The target is a barstar family protein from an Alphaproteobacteria bacterium. Its site is mostly helical, with a hydrophobic patch bordered by charged and polar side chains.

Target sequence: MAWDVVQINCDAIVDERSFHEEFAQAFGFPDQYDYTTVSWLKLLSQLDNAEKRLTAVYCEPNEVITIELLNVAAFAARCPEQMTLCIEGVAYINWARIEQDLKPVLALAFYGQQYYDLSDF

The binder is an antibody Fv, which starts as: VH: QVQLPESGPRLVKPSETLSLTCSVSGESIDSSYSLWTWIRQHPGKGLEWIGNILDDPLIGYSPSLKTRLTISIDTSKNQFYLRLNSATAADTAVYYCARSNLGGVISLGDGLPMDVWGQGTTVTVSS VL: DIVMTQSPLSLPVTPGEPASISCRSSQSYLHSDGKIYVDWYLQKPGQSPQLLIYLTSNRASGVPDRFSGSGSGTYFTLKISRVEAEDVGVYYCMQAREFRPTFGQGTKVEIK

Predicted structure:
């Protein structure tokens, strides 16, 4: 399957564990995922490497997956540490890849409300 | 209790590869928040950060060394490595490994960058 | 990259008197977590560097309370309230705000 967007329903995230559960479901992390920041960084840094079969969601080489954070304002207020991980973790992953002469692999998009609710305004 | 001995050849010929190993004891190298770091110090000079590694491809390199530098990790041996190609006399230095905390990179509580250092190993690049 | 500039580069001291070392960064230190990642290291003669101060003002474990750090913006200071003979060596500031840390040039502290 070709992926260019992954949506995260941030309303389902209320703590560190649910943060990891939502990302593990959305990206199809391996069954032995240990729910740690280090593993989250390692898995998301390699989304263009389908050969390793690390995740169900992957992109083609030189492509970017956009993480859409739905209901982001409430999420940032409720889970500031997890919001910070999204921002800083994506920045670190892309920076480290660029240092290795690779392309960035992730982008973030922030939505204040659920996606379909925005279509009526 | 965490110790970071450096090892490798103390004499390297010009144009050859400088290769060092840092063996981590007292802690697992794949711990949740540690960033494994190489630092060098030229004779009579200050400290120079060379690079760090969490895991491939999560590696940082000094811009001045980037084109010649490889840092790698082997979690099964609890070791991380420095490889500097095309060595010159300008690479003569004491090389240290150090443990740093991801806290400066990713906000994870108190940041303790380079709170544990190896004893250093002198590498001479000479014919 | 952020340049860290230390002053002075050489600091002769008399034991029992105060000492002060400054470090200036080329850019203002704003991190998204509100912390200021400026650290200080001491390298005693013949030894590996050791962490003294982290996050601008926190003493590392085992560091005597005569050492203190402060600063904000682009200007940071390490102070020793009463210098002892064992405090000789080279002091380095370091920034770790960006993904690549950078060291100052070092300040050599030695007995007059």
């Amino acid at each position: 399957m070709a992926w260019d967007v992954v949506q995260i329903n941030c309303d389902a995230i209320v703590d560190e564990r649910s943060f990891h559960e939502e990302f593990a479901q959305a990206f199809g992390f391996p069954d032995q995922y240990d729910y740690t920041t280090v593993s989250w960084l390692k898995l998301l840094s390699q989304l263009d490497n389908a050969e390793k079969r690390l995740t169900a969601v992957y992109c083609e080489p030189n492509e970017v997956i956009t993480i859409e954070l739905l209901n982001v304002a409430a999420f940032a207020a409720r889970c500031p540490e997890q919001m910070t991980l999204c921002i800083e973790g994506v920045a670190y992953i892309n920076w480290a890849r660029i240092e290795q002469d690779l392309k960035p692999v992730l982008a973030l998009a922030f939505y204040g409300q659920q996606y379909y609710d925005l279509s009526d305004f | 209790q965490v110790q970071l001995p450096e090892s490798g050849p103390r004499l390297v010929k010009p144009s050859e590869t400088l290769s060092l190993t840092c063996s981590v004891s007292g802690e697992s190298i794949d711990s949740s928040y540690s960033l494994w770091t190489w630092i060098r110090q030229h004779p009579g000079k200050g400290l120079e950060w060379i690079g760090n590694i969490l895991d491939d491809p999560l590696i940082g390199y000094s811009p001045s060394l980037k084109t010649r530098l490889t840092i790698s990790i082997d979690t099964s041996k609890n070791q991380f490595y420095l490889r500097l190609n095309s060595a010159t006399a300008a690479d003569t230095a004491v090389y240290y490994c150090a443990r740093s905390n991801l806290g400066g990179v990713i906000s994870l509580g108190d940041g303790l960058p380079m709170d544990v250092w190896g004893q250093g190993t002198t590498v001479t690049v000479s014919s | 990259d952020i340049v860290m500039t230390q002053s002075p580069l050489s600091l002769p001291v008399t034991p029992g008197e105060p000492a002060s070392i400054s470090c200036r960064s080329s850019q203002s230190y704003l991190h998204s977590d509100g912390k200021i990642y400026v650290d200080w290291y001491l390298q005693k003669p013949g030894q590996s560097p050791q962490l003294l101060i982290y996050l601008t003002s926190n003493r590392a474990s085992g560091v005597p309370d005569r050492f203190s750090g402060s600063g904000s913006g682009t200007y940071f200071t390490l102070k020793i309230s009463r210098v002892e003979a064992e405090d000789v060596g080279v002091y380095y500031c370091m920034q770790a705000r960006e993904f690549r840390p950078t060291f100052g040039q070092g300040t050599k502290v030695e007995i007059k």

Every structure here, and every rise or fall in binding, is a computational estimate rather than a measurement. Binder residues carry H: or L: for the heavy or light chain, numbered sequentially along each; target residues have no prefix.

At the start, H:L54 and H:L58 in CDR-H2 cover V38, L41, Y92 and I93 between them, while CDR-H3 meets E88 and Y92. In CDR-L3, L:F99 and L:R100 rest on W95. Each variant is built on and compared with the reference, the best design so far.

## Variant 1: Three hydrophobic residues

Q: What does H:L102E + H:V105I + L:F99D do?

A: Computed binding goes down. L:F99 lies against A91, Y92 and W95, and aspartate keeps none of those contacts. H:I105 loses valine's contact with Y92, and H:E102 finds no partner. Stripping nonpolar cover from the aromatic patch is a likely cause.

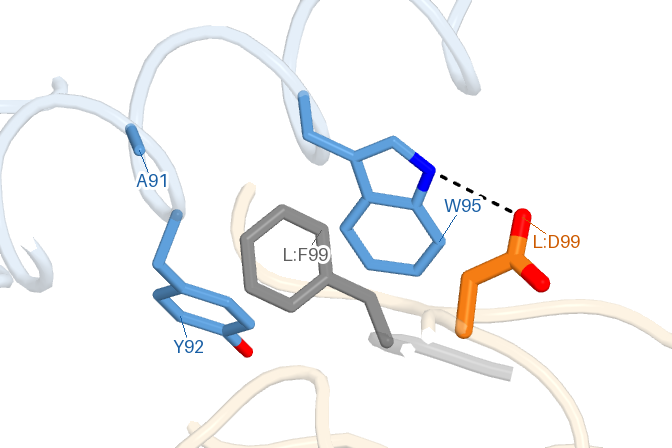
L:F99D beside A91, Y92 and W95, with the old side chain gray, the new one orange and target residues blue. Here and below, any dashes link polar atoms that lie close in one sampled model; some don't hold up in repeat predictions, and the text doesn't count them.

## Variant 2: Edits in three loops

Q: How does H:S32N + H:P57R + L:R97F fare?

A: Predicted affinity rises, and this becomes the reference. H:R57 keeps proline's backbone hydrogen bond to Q100, reaches N49 and L102, and forms a salt bridge with D48, despite the target's positive R97 nearby. H:N32 settles against T36, while L:F97 has no stable contact. The D48 pairing plausibly helps, though the edits are not tested separately.

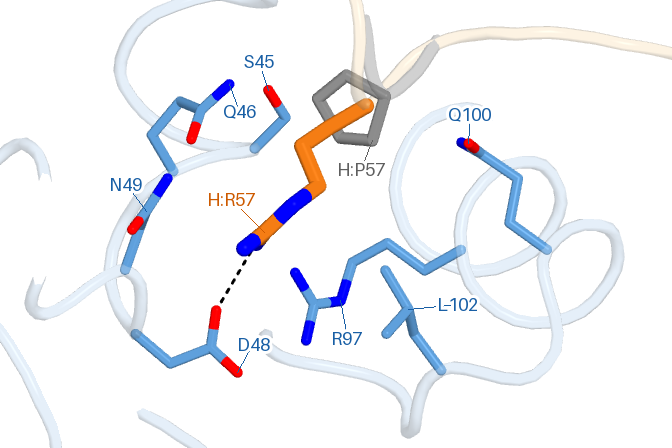
H:P57R with Q46, D48, N49, R97 and Q100.

## Variant 3: CDR-H3 and CDR-L3

Q: What follows from H:I106T + H:D110N + L:R100P?

A: The variant underperforms in silico. L:R100 lies on W95 and pairs with E99, and the short, uncharged proline does neither. That may be the main cost, since H:I106 only grazes L85 in the reference and position H:110 has no lasting contact either way.

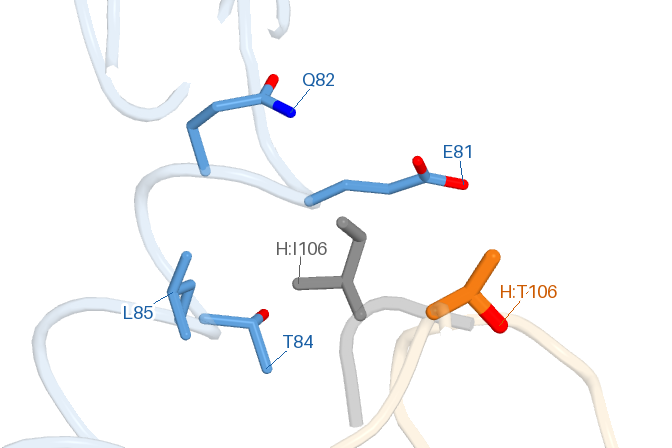
H:I106T near E81, Q82, T84 and L85.

## Variant 4: Charges in CDR-H2

Q: Which way does H:D55S + H:R57D + L:S32N go?

A: Predicted affinity falls. H:D57 hydrogen-bonds to Q46, but an acid cannot replace arginine as a partner for D48. H:S55 loses aspartate's hydrogen bond to Q46, and L:N32 loses serine's to E88, so several polar links go at once.

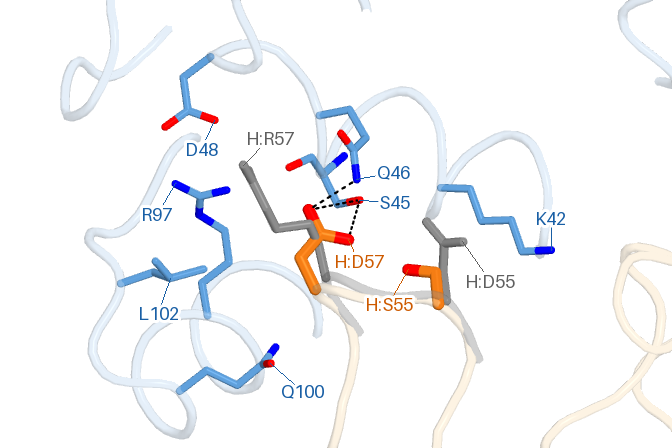
H:R57D and H:D55S with K42, Q46, D48 and Q100.

## Variant 5: A glycine in CDR-H3

Q: What does H:G109R do on its own?

A: Computed binding goes up, and the edit joins the reference. Glycine makes no lasting contact, whereas arginine forms a salt bridge with E88. L:S32 gives up its hydrogen bond to that glutamate, and H:L102 gains contact with V38. A long, positive side chain appears to suit this acidic edge.

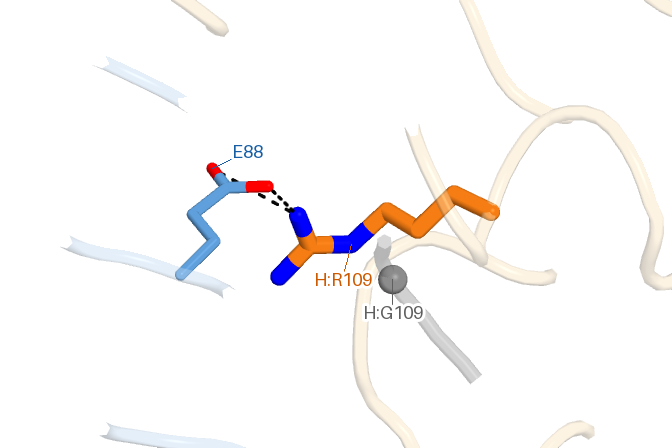
H:G109R beside E88.

## Variant 6: Arginine to asparagine

Q: And H:R57N alone?

A: It lowers predicted affinity. Asparagine hydrogen-bonds to Q46, and its backbone to Q100, but the D48 salt bridge and N49 contact disappear. Neighbouring H:D56 also lets go of Q46 and K52. This single edit suggests that arginine's reach and charge are worth more than the new hydrogen bonds.

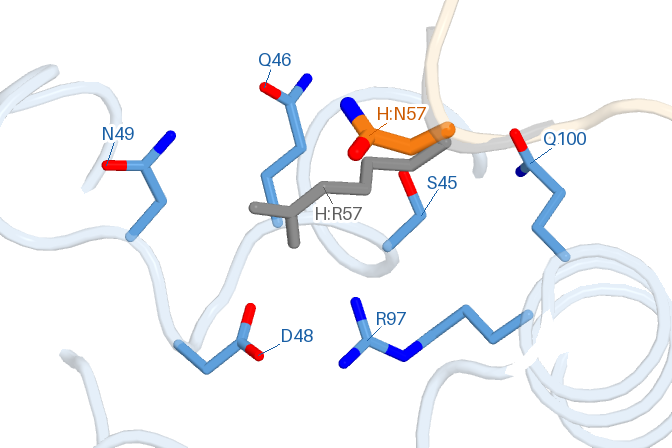
H:R57N with Q46, D48, N49 and Q100.

## Variant 7: A tyrosine and two arginines

Q: How does H:Y61W + H:R109I + L:R100G compare?

A: Computed binding goes down sharply. H:W61 gains contact with E99 and Q100, but H:I109 trades the E88 salt bridge for contact with Y92, and L:G100 has no side chain to lay on W95. The binder also shifts on the target, perhaps because two anchors are removed together.

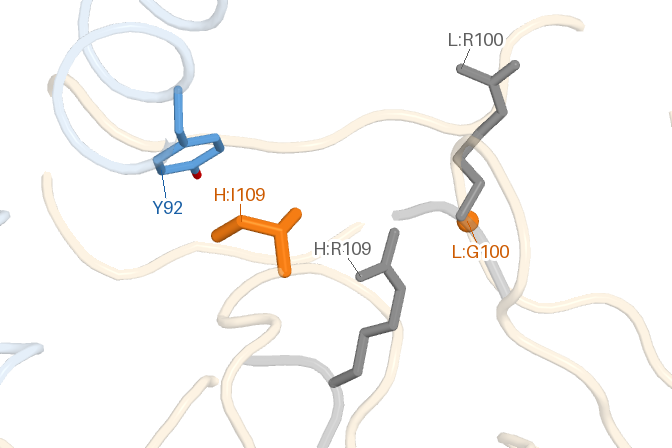
H:R109I and L:R100G with Y92, the old binder overlaid on the new pose.

## Variant 8: Isoleucine to threonine

Q: What is the effect of H:I59T?

A: It underperforms the reference in silico. Isoleucine rests against Q100, and threonine hydrogen-bonds to it instead. Polar groups must shed water to pair up, so the new bond may not repay the lost packing.

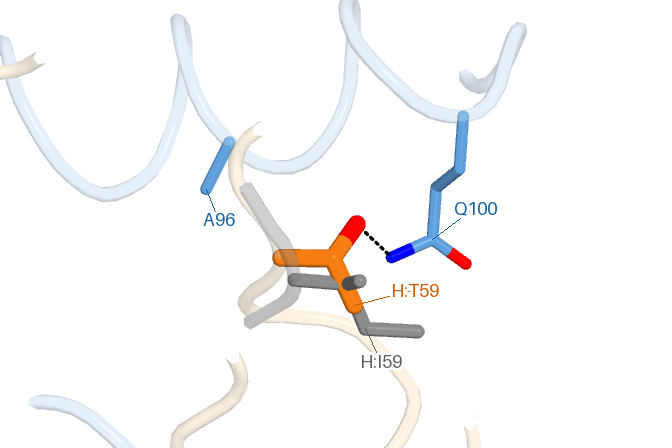
H:I59T beside A96 and Q100.

## Variant 9: Similar side chains

Q: What happens with H:V105I + H:I106M + L:F99Y?

A: Predicted affinity falls. Both heavy-chain positions lose their backbone hydrogen bonds to T37, and methionine only brushes the surface. L:Y99 keeps Y92 and W95 but loses A91, possibly because its added hydroxyl fits poorly there.

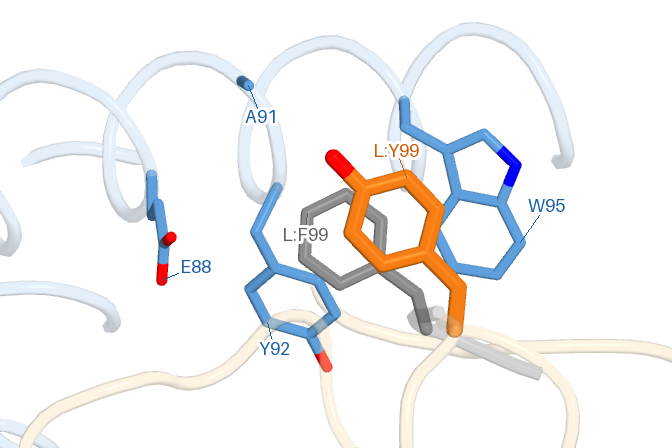
L:F99Y with E88, A91, Y92 and W95.

## Variant 10: CDR-H2, CDR-H3 and CDR-L2

Q: Where does H:G60L + H:I106T + L:N58K land?

A: It outperforms the reference in silico and takes its place. Where glycine only skims W95, H:L60 sits against Y92 and A96, plausibly extending the hydrophobic core. H:T106 keeps the backbone bond to T37 but leaves E81, and L:K58 has no target partner. Elsewhere, H:Y33 engages D34 and T36. H:I106T also appears in variant 3, so being carried forward does not show that it helps.

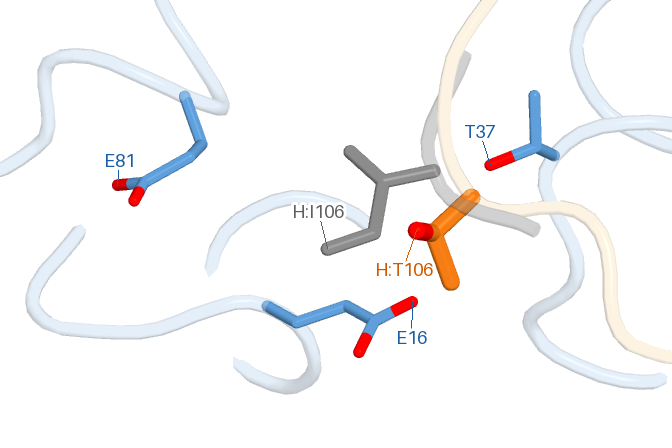
H:I106T with E16, T37 and E81.

## Variant 11: Around Y92

Q: What comes of H:L60T + H:L108F + L:E98K?

A: Computed binding goes down. H:F108 adds contacts with L41 and G89, and L:K98 removes a negative charge near E88, both attractive on paper. However, H:T60 loses A96 and hardly reaches Y92. Losing leucine's packing there may outweigh the gains, or the bulkier phenylalanine may carry its own cost.

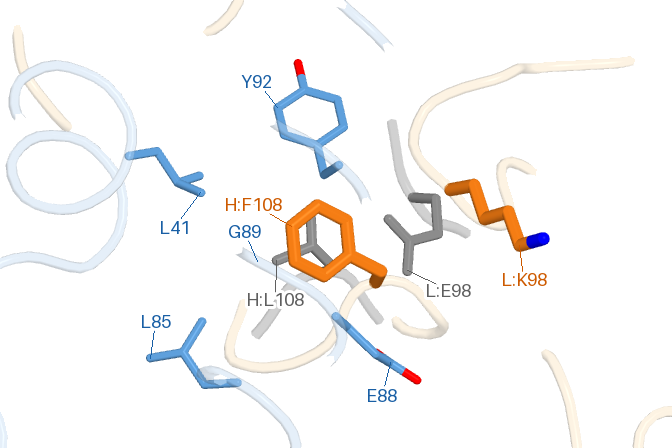
H:L108F and L:E98K with L41, E88, G89 and Y92.

## Variant 12: Three charged positions

Q: How about H:R57N + H:R109L + L:E98D?

A: Predicted affinity drops. H:N57 hydrogen-bonds to S45 and Q46, and H:L109 touches T84 and E88, but the salt bridges to D48 and E88 are gone. L:D98 still leaves an acid near E88. The result fits a preference for positive partners at both target acids.

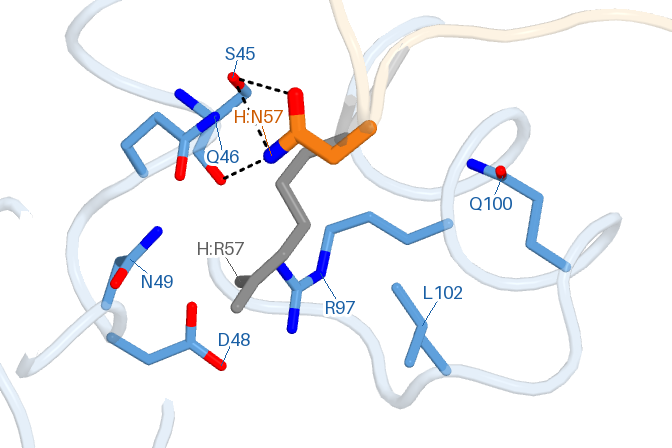
H:R57N among S45, Q46, D48 and N49.

## Variant 13: Three acidic replacements

Q: What does H:D55E + H:Y61E + H:V105D bring?

A: A large fall in predicted affinity. The longer H:E55 bonds to S45 and Q46 but loses the K52 salt bridge. H:E61 loses the backbone bond to E99, and H:D105 ends up grazing E16. Adding negative charge near acidic parts of the target probably contributes.

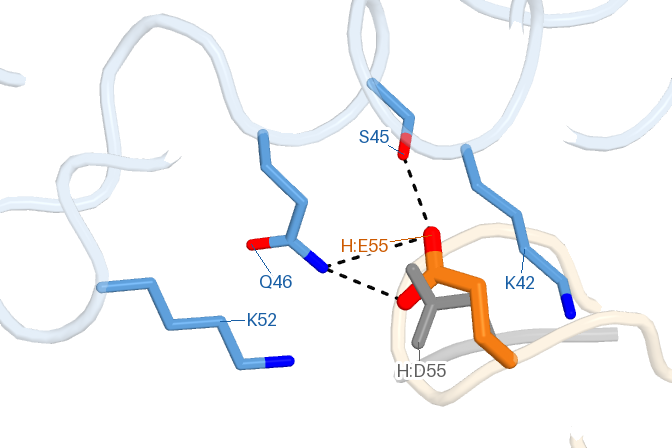
H:D55E with K42, S45, Q46 and K52.

## Variant 14: Across the heavy-chain loops

Q: How does H:Y33D + H:D55W + H:R109D perform?

A: It underperforms heavily in silico. H:D33 gives up tyrosine's hold on D34 and T36, and H:W55 lies against K42 and Q46 but cannot form the salt bridge with K52. H:D109 swaps attraction to E88 for a like charge beside E81. Any of the three could be costly.

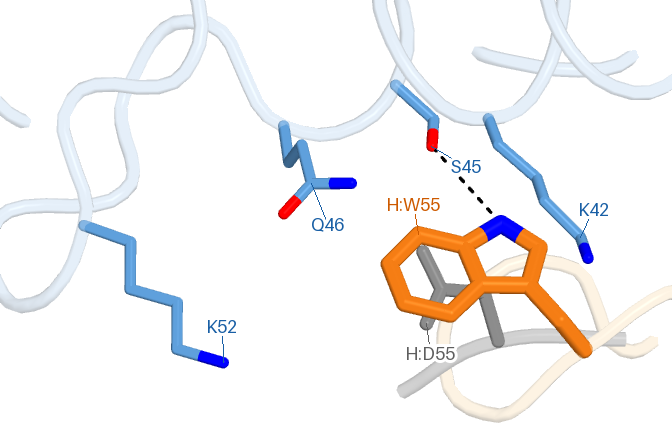
H:D55W with K42, S45, Q46 and K52.

## Variant 15: Three leucines

Q: What is the outcome of H:L54N + H:L58I + H:L102W?

A: Computed binding goes down steeply. In the reference, H:L54 and H:L102 cover V38, while H:L58 nestles among L41, K42, S45, Y92 and I93. The variant cannot be placed reliably on the target, so its contacts are unknown. Changing polarity, branching and bulk together may disrupt this closely fitted core.

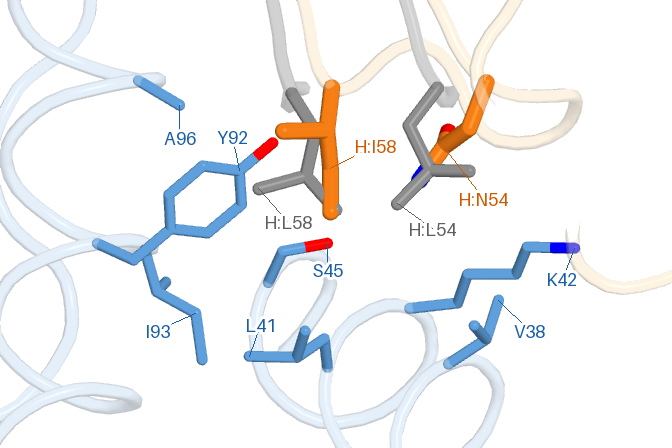
H:L58I and H:L54N with V38, L41, Y92 and I93.

## Variant 16: Close chemical relatives

Q: Which way does H:D56N + H:R57K + H:L108I go?

A: Predicted affinity falls a long way. H:N56 loses aspartate's links to Q46 and K52. H:K57 touches Q46 but misses D48, suggesting that positive charge alone is not enough there. H:I108 stays on Y92 while exchanging E88 for L41.

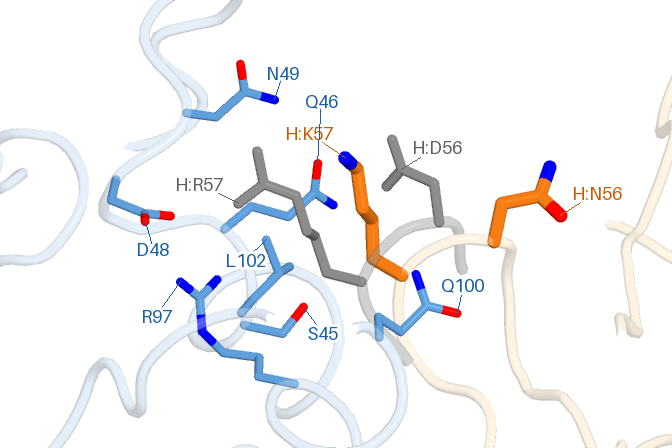
H:R57K and H:D56N with Q46, D48, N49 and Q100.

## Variant 17: Leucine to isoleucine

Q: What does H:L108I do by itself?

A: Computed binding goes down. The side chain again moves from E88 toward L41 while keeping Y92, and H:Y33 loses its contacts with D34. Branching closer to the backbone may alter how the loop sits. The fall is smaller than in variant 16, implying that the two CDR-H2 edits there add a cost between them.

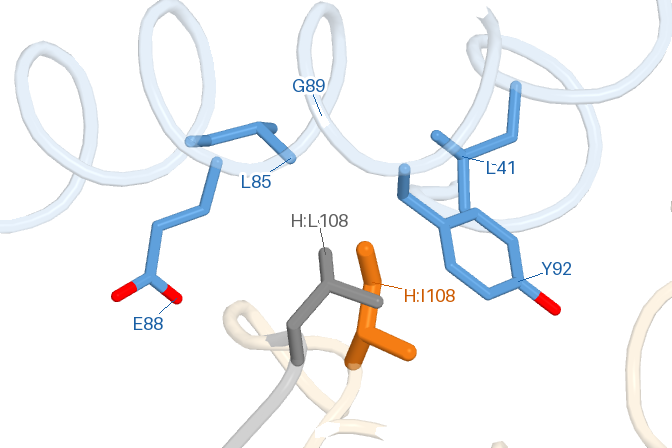
H:L108I with L41, L85, E88, G89 and Y92.

## What this target wants

The best design is variant 10, which far outperforms the start in silico and has a confidently predicted interface. It carries H:S32N + H:P57R + H:G60L + H:I106T + H:G109R + L:N58K + L:R97F.

Final sequence: VH: QVQLPESGPRLVKPSETLSLTCSVSGESIDSNYSLWTWIRQHPGKGLEWIGNILDDRLILYSPSLKTRLTISIDTSKNQFYLRLNSATAADTAVYYCARSNLGGVTSLRDGLPMDVWGQGTTVTVSS VL: DIVMTQSPLSLPVTPGEPASISCRSSQSYLHSDGKIYVDWYLQKPGQSPQLLIYLTSKRASGVPDRFSGSGSGTYFTLKISRVEAEDVGVYYCMQAFEFRPTFGQGTKVEIK

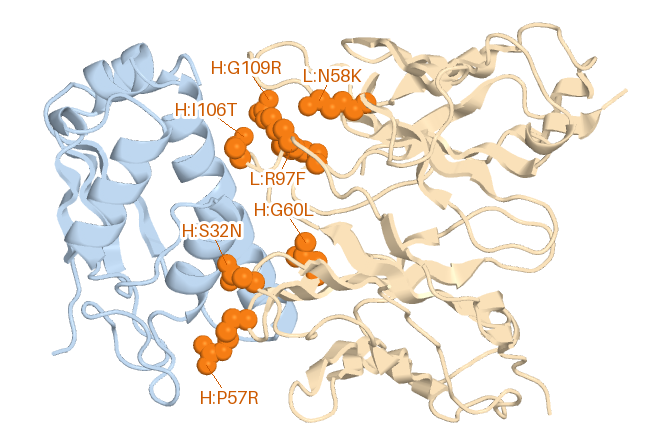
The final complex, with the target pale blue, the binder pale orange and side chains that differ from the start as orange spheres.

The predictions favor a hydrophobic centre, with leucines at H:54, H:58, H:60, H:102 and H:108 and phenylalanine at L:99 covering V38, L41, Y92, I93 and A96. Beside it, H:I59 rests on Q100 and L:R100 on W95.

Around the rim, they favor matched charges: arginine at H:57 for D48, arginine at H:109 for E88, and aspartates at H:55 and H:56 for K52 and the polar Q46. H:N32 and H:Y33 add hydrogen bonds to D34. Single edits support H:R57, H:I59, H:L108 and H:R109; the other preferences are inferred from contacts and combined edits.

The predictions argue against making the hydrophobic contacts polar, adding acids near the target's acids, or shortening the contacting arginines. Even a swap as mild as leucine to isoleucine can lower computed binding, so shape deserves as much care as charge.